The surface covered by the binder consisted mostly of β-strands and their flanking loops, on a surface-adhesin protein E-like domain-containing protein from Nitrosomonadaceae. All structures and binding outcomes described here were computed, and none was measured experimentally.

Target sequence: MYRIILMALLTGISSHSMAELVEIGSDKSITIYADPATIQRIGSKVIMSEMGDFKSTNATGGKSFLSMRKQQEYECKDKQMRTLRINLYSGNMGRGELVHTDHQSRNWEPVSPGSYGDFLWRTACKKP

Starting binder, a 64-residue minibinder: MSKDEYVTYDEFKDFMSKYKGNGKKFSPAQISAAYWMYQMKDLSGSDEDMEKFAKDYEKLFLKQ

Backbone model:
Amino acid sequence: MYRIILMALLTGISSHSMAELVEIGSDKSITIYADPATIQRIGSKVIMSEMGDFKSTNATGGKSFLSMRKQQEYECKDKQMRTLRINLYSGNMGRGELVHTDHQSRNWEPVSPGSYGDFLWRTACKKP
Amino acid sequence: MSKDEYVTYDEFKDFMSKYKGNGKKFSPAQISAAYWMYQMKDLSGSDEDMEKFAKDYEKLFLKQ
Repeated sequence: MYRIILMALLTGISSHSMAELVEIGSDKSITIYADPATIQRIGSKVIMSEMGDFKSTNATGGKSFLSMRKQQEYECKDKQMRTLRINLYSGNMGRGELVHTDHQSRNWEPVSPGSYGDFLWRTACKKP
Repeated sequence: MSKDEYVTYDEFKDFMSKYKGNGKKFSPAQISAAYWMYQMKDLSGSDEDMEKFAKDYEKLFLKQ
């Protein structure tokens, strides 16, 4: 009889890299990041997430959270964007428990030149 | 603007940048994050809903 070591071969691995976060705005209360590592391309559209990280605990609907992650969709053929999903996390930087999910897609809206959205659209669509 | 119409980020930003609550204005980063919370609350674009949202959001950042 020999020992079979299966744990390393059978374990599903879910990992999220935080090393590629790009800070796009900050003050003493909050820092906002783009997460290019989450980019998914679907034809002329791109999905990319953002992270909002709070310096102190926030609450909504009786739930406490320290960070938010927003999944955005960008139309690269026409400067448009929309929100697909918003998640709230109990810890900073998307850590801890997922305490709330808003999965209601929002309407397409234009991307204004020079805005945070313009930077995000250019990042997602790989435009200068 | 109709209170039942979808509020874009630009419309929301314009409102929030003019909000003067306790005399302090929201920063650009605060306004950006506020839109995420506004979207989650599924509020209308009415003056009442927007003003109440801004008032409640301001409380998160009131400091000594």

Edited positions always belong to the binder, and each step was made on the running best.

## Step 1: M40A

M40A was predicted to enhance affinity greatly. In the binder's second helix, methionine had packed against target I86, L88 and D102; alanine met target F65 and L88. The pose shifted, bringing binder S32 and A33 against target Y116, while binder Y6 lost target N107 and E109. The smaller side chain probably let the helix settle differently. The edit was kept.

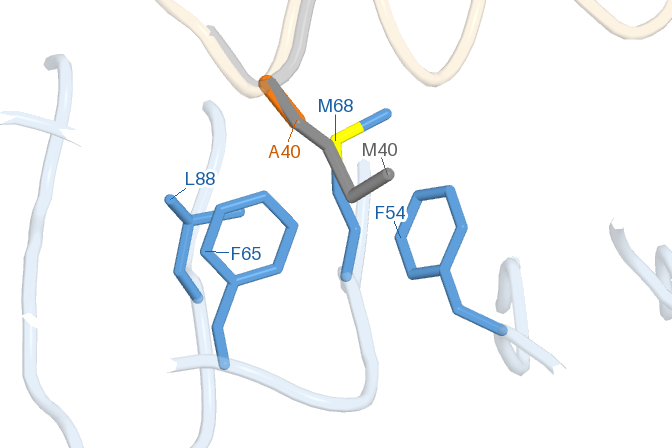
M40A near target F54, F65, M68 and L88, with the old binder laid onto the new pose, the old side chain gray, the new one orange and target residues blue. The close-ups each come from a single predicted structure, whose polar contacts are dashed; the text goes by what most predictions agree on, which may be fewer bonds.

## Step 2: Y9R

For Y9R, binding was expected to fall sharply. Tyrosine, in the first helix, had packed on target S112 and S115. Arginine kept the backbone hydrogen bond to target E109 but lay against target M81, close to target K70. Repulsion from that lysine plausibly compounded the lost packing.

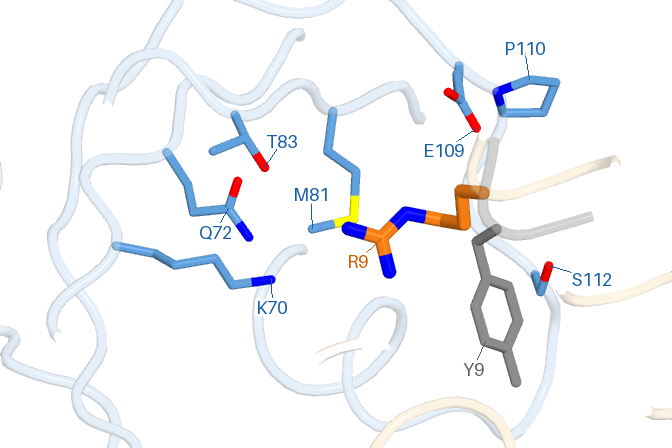
Y9R with target K70, Q72, M81, T83, E109, P110 and S112.

## Step 3: Q64A

The Q64A variant was modelled to bind about as well as the running best, which stayed unchanged. The terminal glutamine had only grazed target K28, and alanine made no lasting contact, so little was apparently at stake.

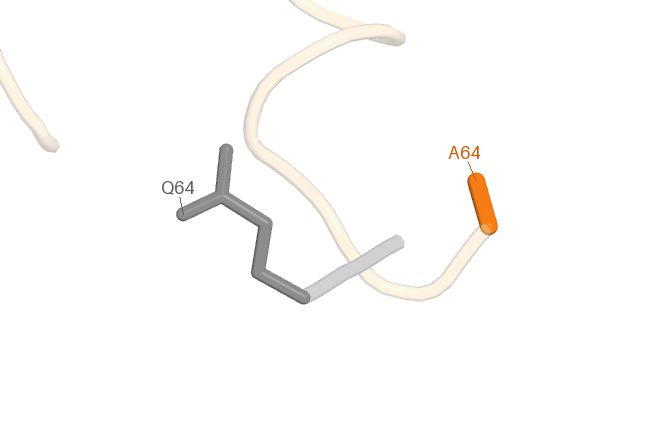
Q64A, with the old binder laid onto the new pose and no target residue near enough to draw.

## Step 4: A40H

A40H made for a much poorer predicted binder. Histidine retained target L88 but lost F65, and a backbone hydrogen bond to target T60 formed from position 40 while that from binder K41 disappeared. A bulky, polar ring probably fitted this hydrophobic patch badly.

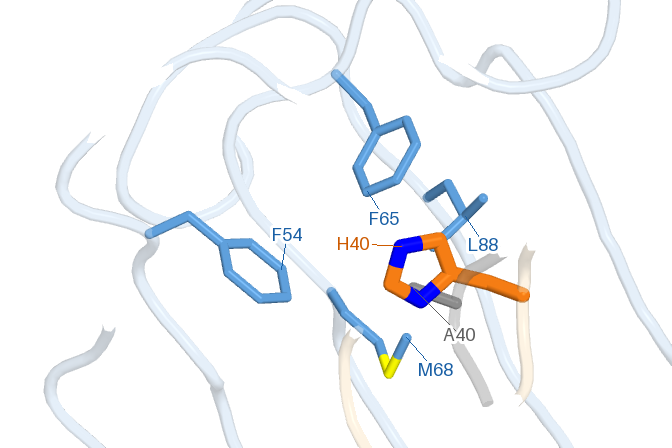
A40H with target F54, F65, M68 and L88.

## Step 5: Y9S

With Y9S, the binder was expected to grip more loosely. Serine added a hydrogen bond to target E109, and binder D10 gained one to target S112, but the ring's packing on target S112 and S115 vanished. The new bonds seemingly could not replace it.

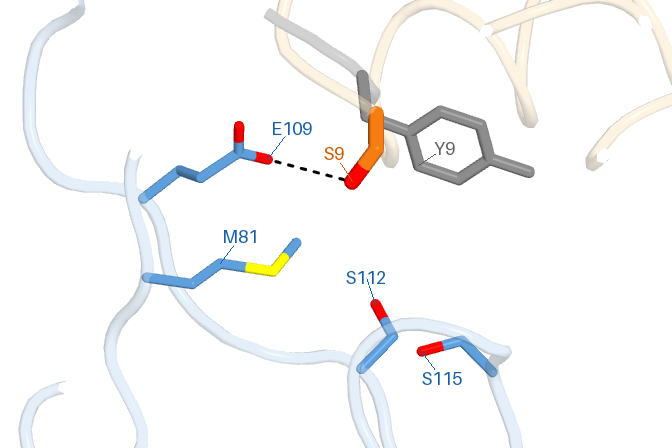
Y9S with target M81, E109, S112 and S115.

## Step 6: Y57F

Y57F was predicted to reduce affinity. This third-helix tyrosine had lightly touched target D27 and S29; phenylalanine reached only S29, and binder A33 lost its packing on target Y116. The hydroxyl may have helped position the binder beside the aspartate.

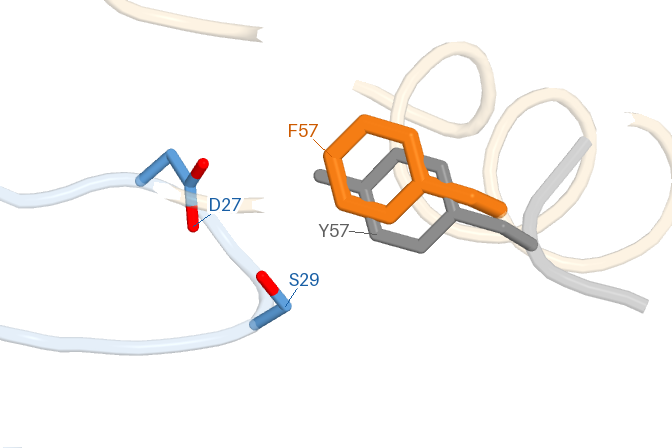
Y57F with target D27 and S29.

## Step 7: S32A

For S32A, computed binding fell. Serine, in the second helix, had packed on target S115 and Y116 and hydrogen-bonded to the latter's backbone. Alanine kept only the Y116 packing, which binder A33 lost. Although binder D10 gained a bond to target S112, the missing hydroxyl appeared to matter more.

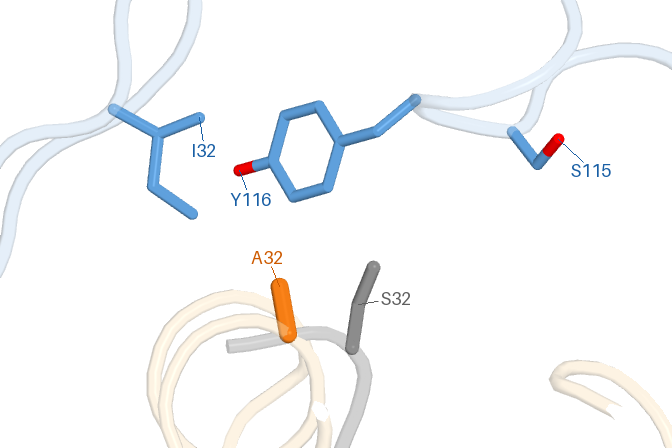
S32A with target I32, S115 and Y116.

## Step 8: Y6S+T8N+A40Y

The Y6S+T8N+A40Y variant was predicted to bind far worse than the running best. In the binder's opening loop, Y6 had packed on target Q104 and R106, and T8 had brushed target E109. The variant could not be placed reliably, so its contacts were unknown. Crowding at position 40 was plausible, but no edit could be singled out.

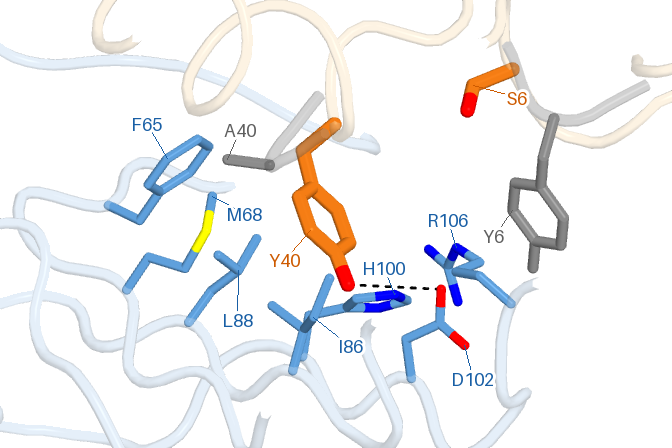
A40Y and Y6S with target F65, M68, I86, L88, H100, D102 and R106.

## Step 9: Q39S

Q39S gave an equivalent predicted binder and was not retained. Glutamine, in the second helix, had hydrogen-bonded to target K70 and T83 and packed on target I86, whereas serine only skimmed target M68 and I86. Those bonds perhaps gained little over bonds to water.

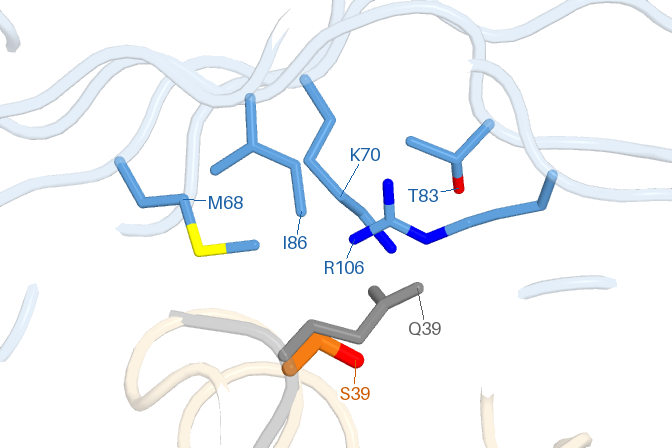
Q39S with target M68, K70, T83, I86 and R106.

## Step 10: Y9N

With Y9N, the modelled grip loosened. Asparagine preserved the backbone bond to target E109 but not the packing on target S112 and S115, again suggesting that the ring was useful.

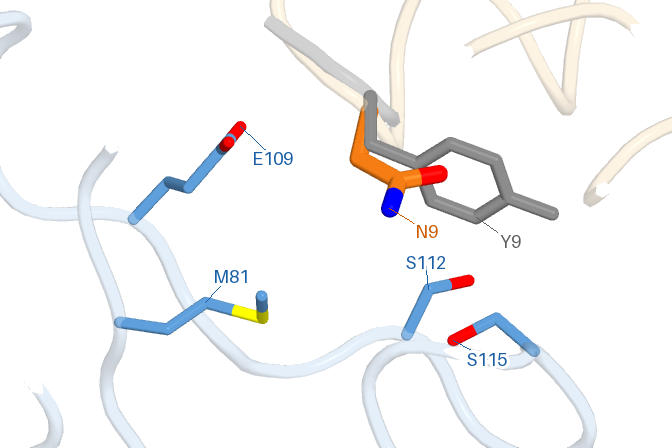
Y9N with target M81, E109, S112 and S115.

## Step 11: T8N+S32Y+Q39I

T8N+S32Y+Q39I was predicted to reduce affinity greatly, and no trustworthy pose emerged. The edits replaced a light contact with target E109 and both the serine and glutamine that had bonded to target Y116, K70 and T83. Tyrosine may have been too large for position 32, though its effect was not isolated.

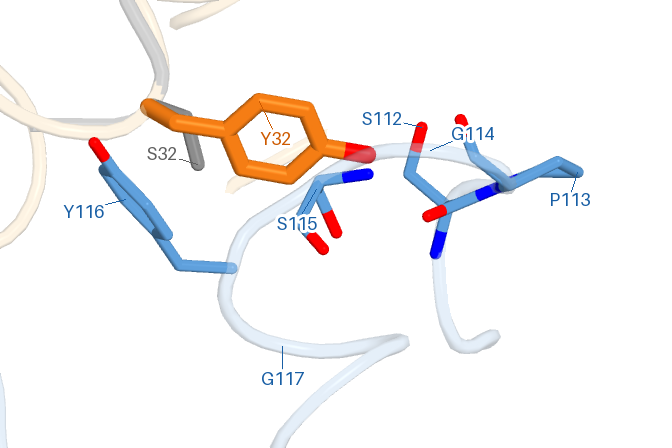
S32Y, laid onto the earlier design's pose, with target S112, P113, G114, S115, Y116 and G117.

## Step 12: Y6F

For Y6F, binding was expected to rise. Phenylalanine packed on target Q104 and R106 just as tyrosine had, and binder T8 now packed on target E109. The hydroxyl had formed no hydrogen bond to the target in the running best, so removing it may have let the loop sit closer. The edit was carried forward.

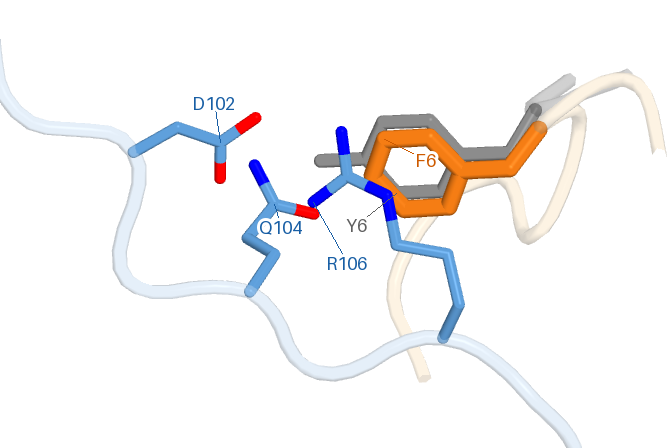
Y6F with target D102, Q104 and R106.

## Step 13: Q39N+F61L+Q64E

The Q39N+F61L+Q64E variant was a far worse predicted binder than the running best. Asparagine lost the hydrogen bonds to target K70 and T83. In the third helix, leucine exchanged packing on target K28 for a backbone bond, while glutamate merely grazed that lysine. Binder T8 also lost its packing on target E109, and binder Y57 a bond to target D27. Since Q39S had been tolerated, the lost glutamine bonds alone seemed an insufficient explanation.

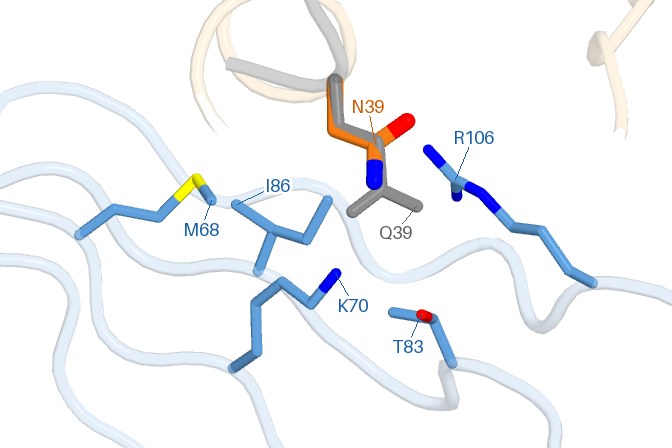
Q39N with target M68, K70, T83, I86 and R106.

## Step 14: Q30M

Q30M made the binder poorer in the prediction. Both side chains at this second-helix position only brushed target D27, whose charge may suit a polar neighbour better. Hydrogen bonds from binder K13 to target S112 and from binder Y57 to target D27 also disappeared.

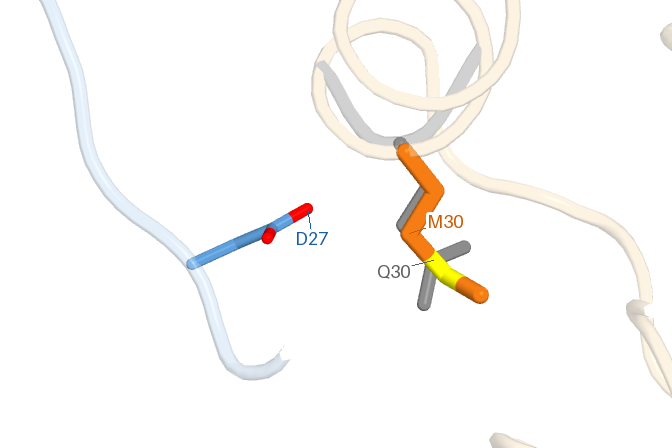
Q30M with target D27.

## Step 15: A40V

With A40V, a looser grip was expected. Valine kept target F65 and L88, added M68 and I86, and formed a backbone bond to target T60. The extra contacts did not explain the decline; its branched side chain may have crowded the site or suited the helix less well.

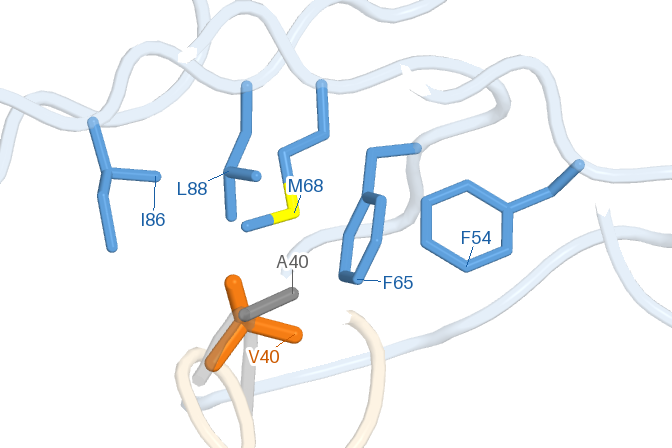
A40V with target F54, F65, M68, I86 and L88.

## Step 16: Q64R

Q64R was predicted to be affinity-neutral and was not kept. Arginine gave up the faint contact with target K28 and found no steady partner. The bonds from binder K13 and Y57 vanished here too, weakening them as an explanation for Q30M.

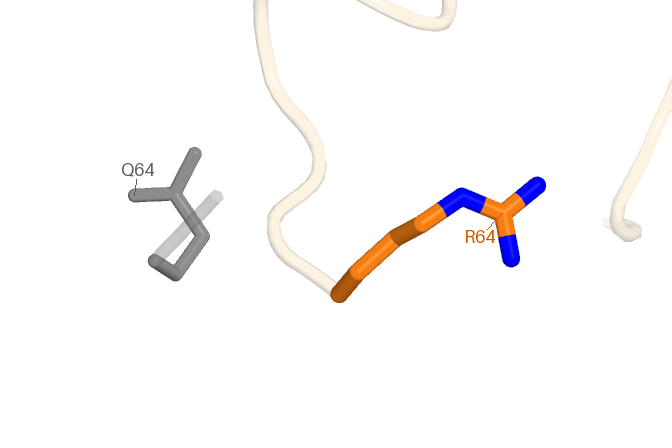
Q64R, with the old binder laid onto the new pose and no target residue within drawing range.

## Step 17: A33S

For A33S, computed binding held, and alanine stayed. In the second helix, packing on target Y116 gave way to a hydrogen bond with target D27, apparently an even trade.

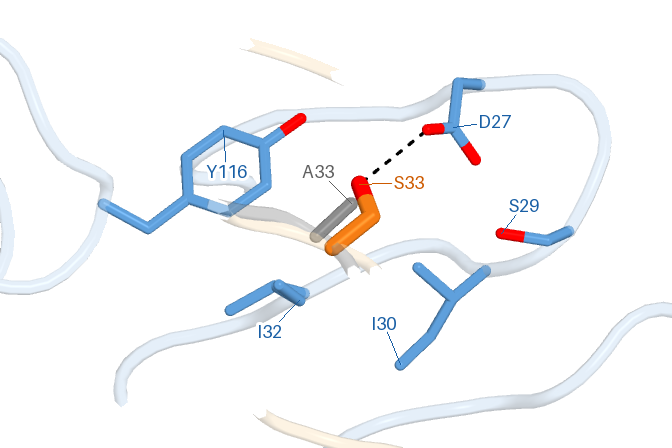
A33S with target D27, S29, I30, I32 and Y116.

## Step 18: Y9F+D42F+F61I

The Y9F+D42F+F61I variant was predicted to bind better than the running best. F9 kept the backbone bond to target E109 and packing on target S112. F42, in the second helix, made no steady contact but removed a negative charge near target D102, and I61 only brushed target D27 and K28. Binder E5 gained a salt bridge to target R106, and binder F6 traded target Q104 for I86. Relief of repulsion may have helped, but the edits were not separated. All three were kept.

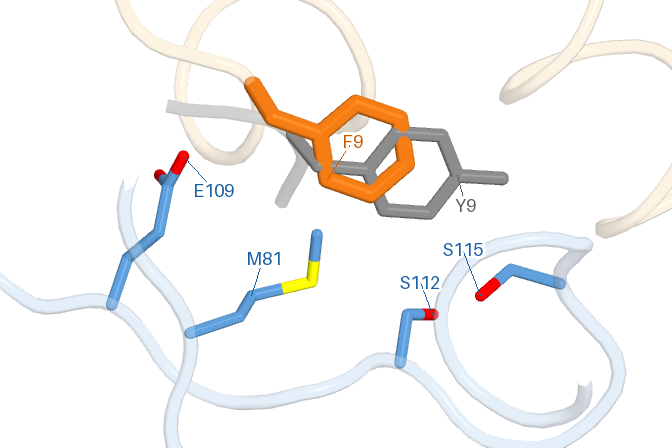
Y9F with target M81, E109, S112 and S115.

## What the target wanted

The best design carried Y6F+Y9F+M40A+D42F+F61I. Its interface was modelled with confidence, and it was predicted to bind far better than the start.

Final binder: MSKDEFVTFDEFKDFMSKYKGNGKKFSPAQISAAYWMYQAKFLSGSDEDMEKFAKDYEKLILKQ

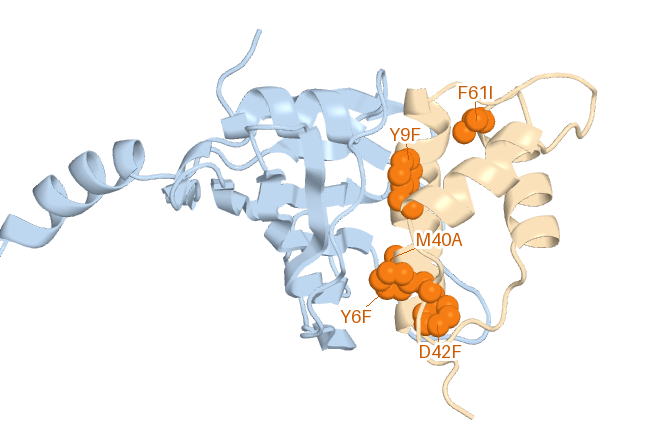
The final complex, with the target pale blue, the binder pale orange and side chains that differ from the start as orange spheres.

The binder's second helix carried most of the interface. Its W36, never edited, lay across target I30, I32, E50, M51, G52, M68 and K70, while binder M37 and A40 met target F54 and F65. The predictions favored alanine at position 40 over methionine, valine and histidine, and serine at 32, bonded to the backbone of target Y116.

Around this core, they favored phenylalanine at binder position 6 against target R106, an aromatic ring at 9 beside target S112, tyrosine at 57 near target D27, and glutamine over methionine at 30. Positions 33 and 39 tolerated serine, and 64 appeared indifferent. The predictions argued against bulk at 40, small polar residues or arginine at 9, and loss of the hydroxyl at 32 or 57. Less certainly, they disfavored a negative charge beside target D102.